Designing a minibinder against a plant AP complex sigma subunit

The target is a sigma subunit from green plants, the small chain of an adaptor protein (AP) complex that sorts cargo in membrane traffic.

Target sequence: MIKCFIVVNNTGVPRLTKFYEHCTPERQQELVRNVFEALHSRADGLCNFVEDAKRFGKGVKLIYRHFATLYFAALVDENESELGILDLIHVFVETLDSCFENVCELDLVFNSGKAYAVLDEIIMAGAVIETSSQAVLRRVDEIARAERFGVGIAHAK

The binder is a 76-residue minibinder that starts as: PNRGEVSDEEFERRKQEFLAAMREFYRRNEPKYAEKVTLDEALAEADEHFDLLLQLDNYPLEKQVEMFLDYLKKKR

Structure prediction before any mutation:
Amino acid sequence: MIKCFIVVNNTGVPRLTKFYEHCTPERQQELVRNVFEALHSRADGLCNFVEDAKRFGKGVKLIYRHFATLYFAALVDENESELGILDLIHVFVETLDSCFENVCELDLVFNSGKAYAVLDEIIMAGAVIETSSQAVLRRVDEIARAERFGVGIAHAK
Amino acid sequence: PNRGEVSDEEFERRKQEFLAAMREFYRRNEPKYAEKVTLDEALAEADEHFDLLLQLDNYPLEKQVEMFLDYLKKKR
């Protein structure tokens, strides 16, 4: 199970957060801080997997990639493949790059709704539901058209 | 909404600081931006969207200006 997906910048400020388990706002802020602290101090070239029972609890893995000013991170249980989650992060970034043409941090600040829509087409209830960036793009575009001509998806927020 | 504890007076003060910094930065770096975005366009975009630009307050002011001008250039 994917427990959460977190995007933080190089200063620890969250740009996108999604929690697939019940989590109070205080716990969410704590997890974001702990993710950043675990990643910020890591040297370039270390592996993209972190196990830290003190920060995240037993049986939880932190899997991440660093792109420019952003860390893309997932907290997962032992049922998730580390390489499978790295591929998921790649699909997410590739899809964002297609949406925003050379994605940058401000695209997430100014267009967070689209970034969340992309993530929601890849992950549902902590499970991966799509692995093709082209299929994700198609579905995101279909949802955007439906919102312009009808009622928006209320719980997508 | 969780926009922090920014009063209307503080919001306007920070916006005017940002706009002043943008005028100075743009003037110093005009060749980089002028073909894609004019100063007047950049100032108008910053004024309209300053509530979102407050989310960059973790960066130094000049860096915030540079990030926004680079973003506007990319979108043009």

The site on the target centers on a helical stretch where hydrophobic L106, V109 and F110 lie beside acidic E105 and D107. Strand residues N9 and R15 and loop residues such as T11, V13 and N102 border it. Every structure and change in binding here is computed, not measured.

The binder's second helix sets H49, L52 and L53 against target F110, Q55 against V109, and L56 against L106. A loop carrying N58 and Y59 reaches target T11 and E105. The third helix brings F68 and Y71 to the hydrophobic patch, and K74 and K75 to target D107. Each round mutates the best binder so far, called the baseline.

Let's talk first about L53K with Y59W. The pair badly hurts predicted binding. In the baseline, L53 rests on target F110, and Y59 hydrogen-bonds to target N9 and E105. The variant cannot be placed reliably, so we can only infer that a charge suits the patch poorly or that tryptophan cannot replace the tyrosine hydroxyl.

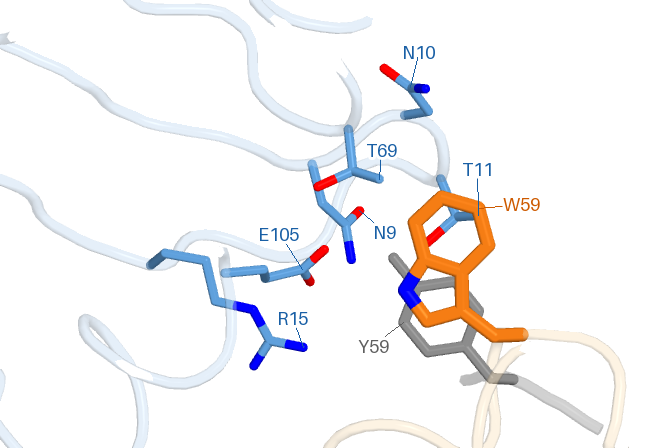
Y59W near target N9, T11 and E105, with the old side chain gray, the new one orange and target residues blue. These views use one predicted model apiece and draw its polar contacts as dashes; the discussion ignores those that don't recur across predictions.

In round two, one would expect the F68L, K74R variant to bind more weakly than the baseline. The smaller leucine still touches target F110 but no longer L106, and binder H49 loses F110. Arginine adds contacts with target N102 and C104 but gives up the salt bridge to D107. These losses seem to outweigh the gains.

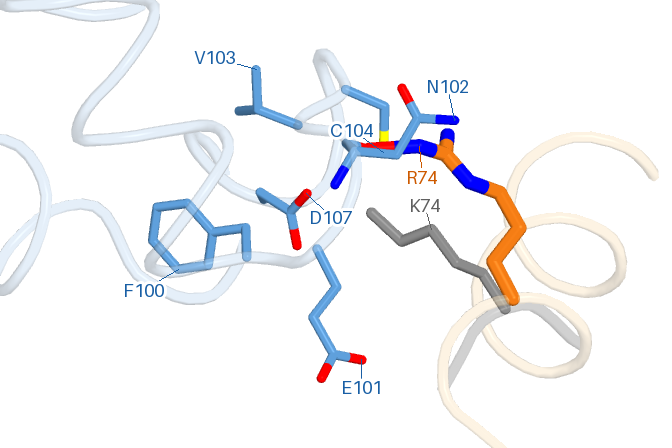
K74R beside target N102, C104 and D107.

For the L53M, K74R variant of round three, predicted binding deteriorates sharply, and no dependable bound structure emerges. Flexible methionine may cover target F110 less well than leucine, while arginine may again forfeit the bridge to target D107.

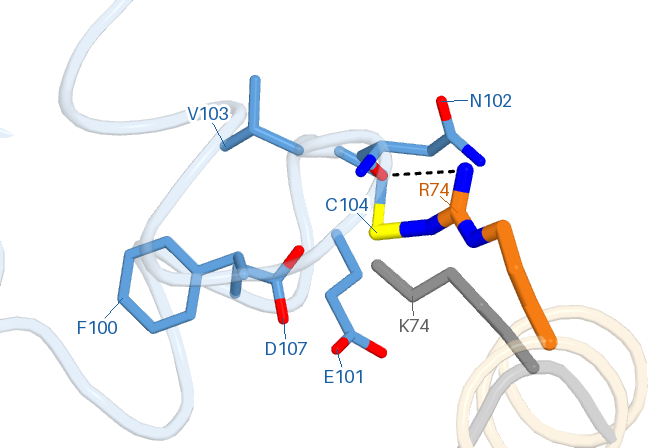
K74R with target F100 through C104 and D107.

Here is the prediction for Q55Y with Y59D in round four: binding is far down. Baseline Q55 touches target V109 and bonds through its backbone to R15, but the new contacts are unresolved. Aspartate at 59 would put a negative charge near target E105, a plausible penalty, though the bulk at 55 may also matter.

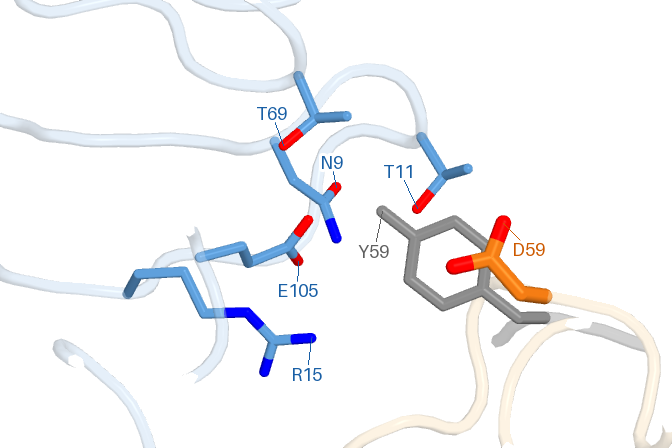
Y59D laid onto the baseline pose, near target N9, R15 and E105.

Round five brings Q55A with L56Y, which greatly harms modelled binding and leaves the binder's placement uncertain. Alanine has little to offer target V109, and tyrosine may be too large for the space where L56 meets target L106.

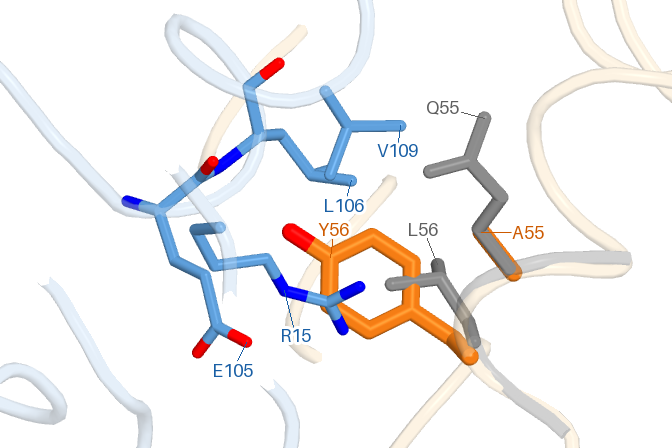
L56Y and Q55A with target R15, L106 and V109.

The L52I, Q55N variant of round six is expected to bind more weakly. Isoleucine keeps target F110 and adds V109. Asparagine keeps the backbone bond to target R15 but loses V109. Its shorter reach could be responsible, as could placing a beta-branched isoleucine in a helix.

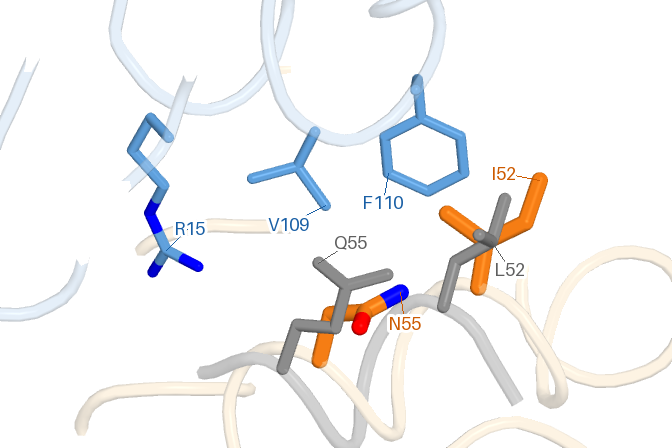
Q55N and L52I with target R15, V109 and F110.

For M67F with Y71F in round seven, computed binding deteriorates. Position 67, in the third helix, only grazes the target either way, and F71 retains tyrosine's contacts with target L106, D107 and F110. The contacts do not explain the decline.

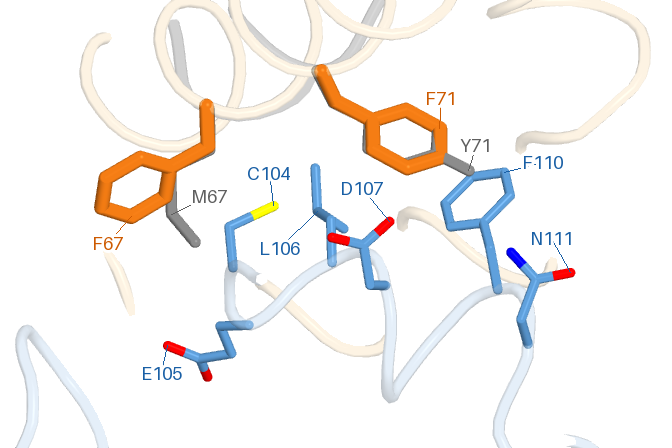
Y71F and M67F near target E105, L106, D107 and F110.

The call for H49N with N58Q in round eight is that predicted binding is up. Position 49 still touches target F110. In the loop, glutamine trades a hydrogen bond to target T11 for packing against it and keeps V13, suggesting that this bond is dispensable. Both mutations enter the baseline.

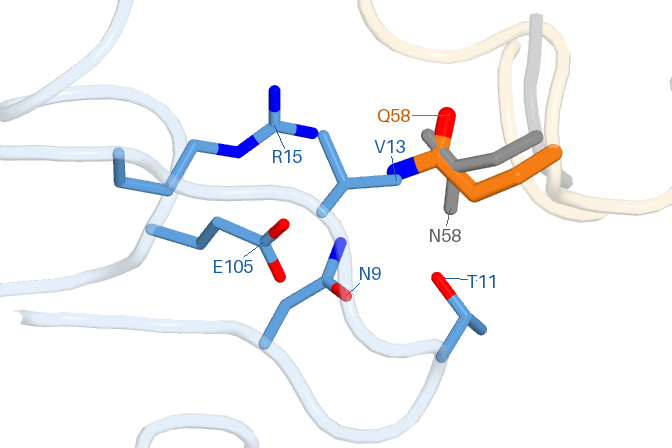
N58Q beside target T11 and V13.

Let's turn to L52Q with Q58G in round nine. The pair helps predicted binding. Q52 still lies against target F110, and its amide adds a hydrogen bond to the backbone of V109. Glycine gives up packing on target T11 and V13, but may let the loop bend more comfortably. Both mutations are carried forward.

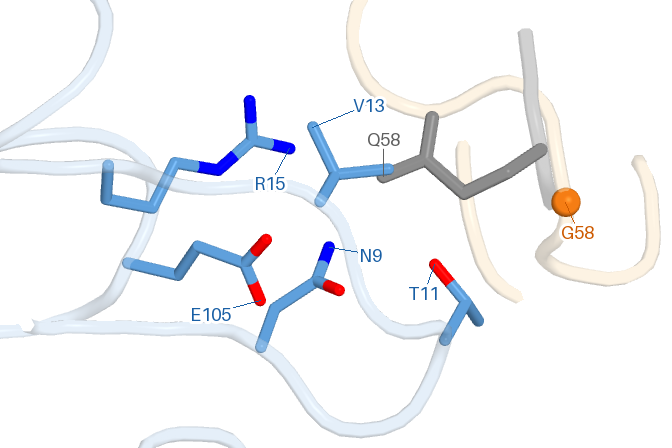
Q58G beside target T11 and V13.

In round ten, one would expect L56E with K74M to bind more weakly than this new baseline. Glutamate makes a backbone bond to target R15 but loses leucine's packing on L106. Methionine still touches target N102, without lysine's salt bridge to D107 or its bonds to the F100 and N102 backbone. New hydrogen bonds from binder D57 and K75 apparently cannot compensate.

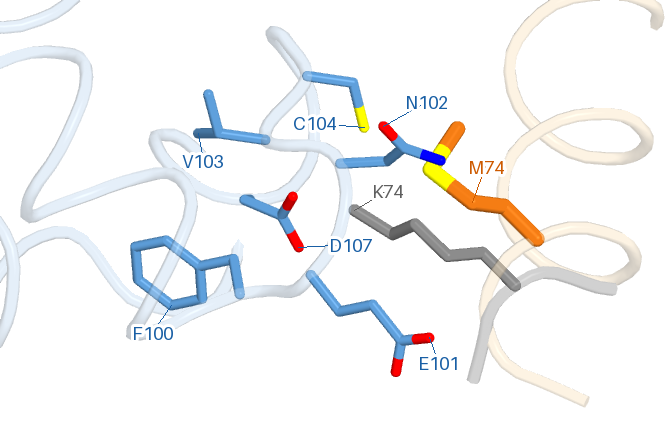
K74M with target F100, N102 and D107.

For Q52P with Y71K in round eleven, modelled binding falls steeply, with no trustworthy arrangement of the complex. Proline probably disturbs the second helix, and lysine removes the ring that spans target L106, D107 and F110.

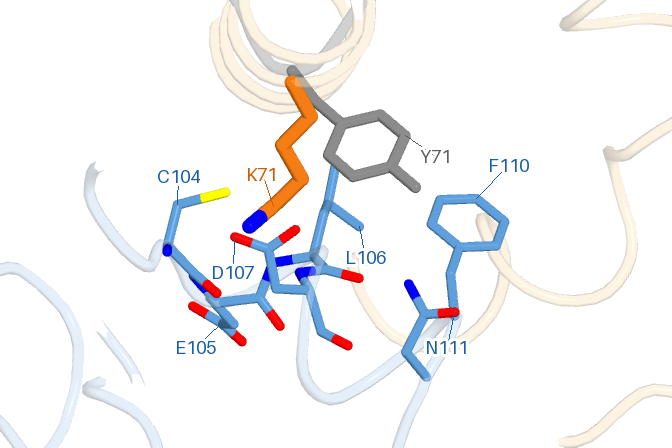
Y71K laid onto the baseline pose, near target L106, D107 and F110.

Here is the prediction for Y59H with K75Y in round twelve: binding is far down. Histidine keeps a hydrogen bond to target E105 but packs against target T69 instead of T11 and E105. Tyrosine at 75 replaces the salt bridge to target D107 with a hydrogen bond. Both the shifted packing and the lost charge may contribute.

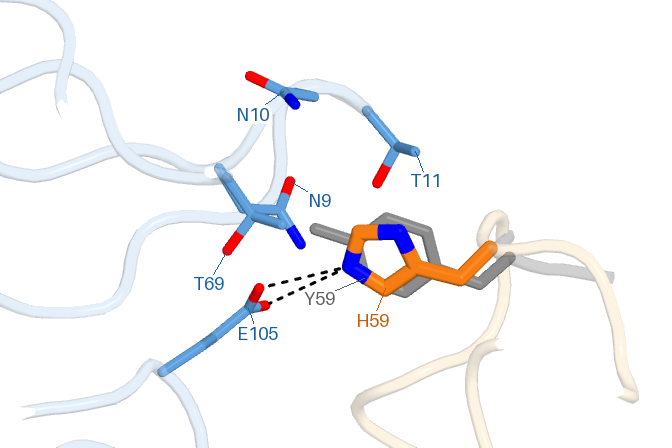
Y59H among target T11, T69 and E105.

Consider L53Y with Y59L in round thirteen. The pair severely hurts predicted binding, and the new contacts cannot be read with confidence. Tyrosine at 53 may crowd target F110, while a leucine side chain at 59 cannot hydrogen-bond to target E105.

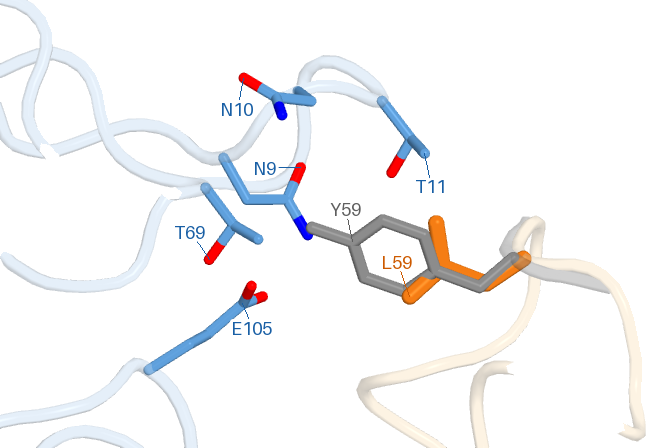
Y59L laid onto the baseline pose, near target T11 and E105.

The F68P, K74R variant of round fourteen is expected to bind far more weakly, and it finds no convincing position on the target. Proline removes the ring that meets target L106 and F110 and likely distorts the third helix. Arginine may add to the cost.

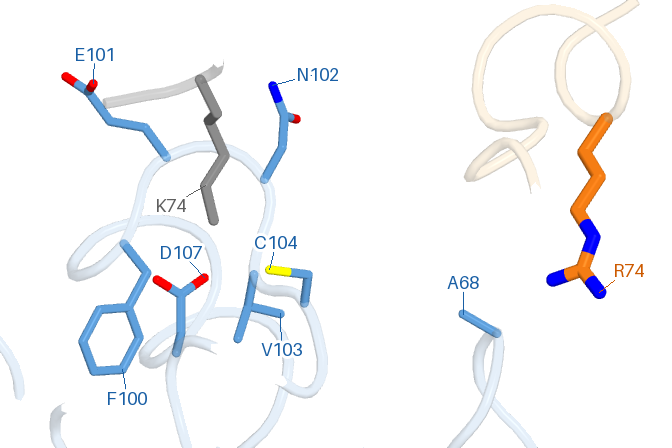
K74R laid onto the baseline pose, near target F100, N102 and D107.

For Q52L with G58T in round fifteen, predicted binding persists about unchanged, so the baseline stays. Leucine keeps target F110 but drops the bond to V109, while threonine bonds to target T11 and packs against T11 and V13. The effects may cancel, or both may be small.

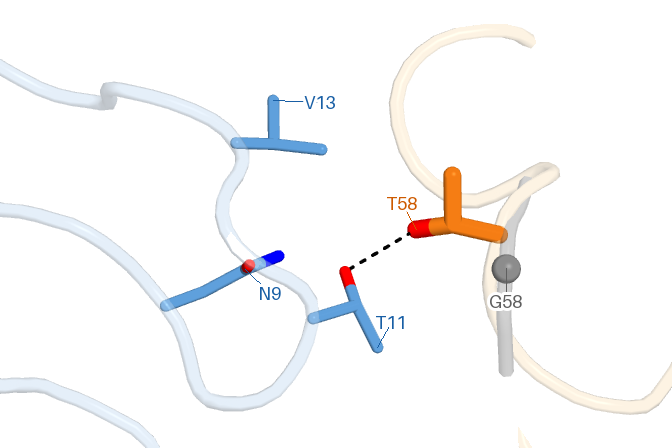
G58T with target N9, T11 and V13.

The call for N49H with Q52L in round sixteen is that predicted binding is roughly flat, and the baseline again stays. Both restored residues touch target F110, and the bond to V109 is lost at little apparent cost. This variant differs from the start only by N58G, which points to position 58 as the main source of the gain.

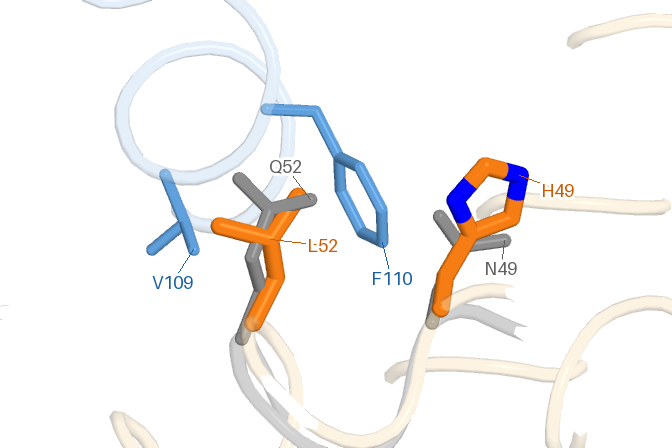
Q52L and N49H with target V109 and F110.

The best design is therefore that of round nine, which carries H49N, L52Q and N58G and is predicted to bind far better than the start.

Final sequence: PNRGEVSDEEFERRKQEFLAAMREFYRRNEPKYAEKVTLDEALAEADENFDQLLQLDGYPLEKQVEMFLDYLKKKR

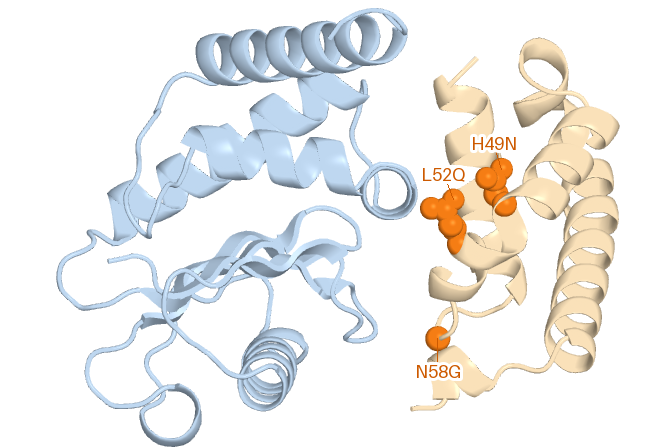
The final complex, with the target pale blue, the binder pale orange and side chains that differ from the start as orange spheres.

The predictions favor a binder that covers target L106 and F110 with leucines at 53 and 56 and aromatic rings at 68 and 71. Around that core, they favor Q55 against target R15 and V109, Y59 bonded to target E105, and lysines at 74 and 75 paired with target D107. Because mutations come in pairs, these individual preferences are inferences.

Binder position 58 does best with glycine or threonine, while 49 accepts histidine or asparagine and 52 accepts leucine or glutamine. The predictions argue against prolines in the helices, charges or extra bulk on the hydrophobic patch, replacing Y59, and giving up either salt bridge.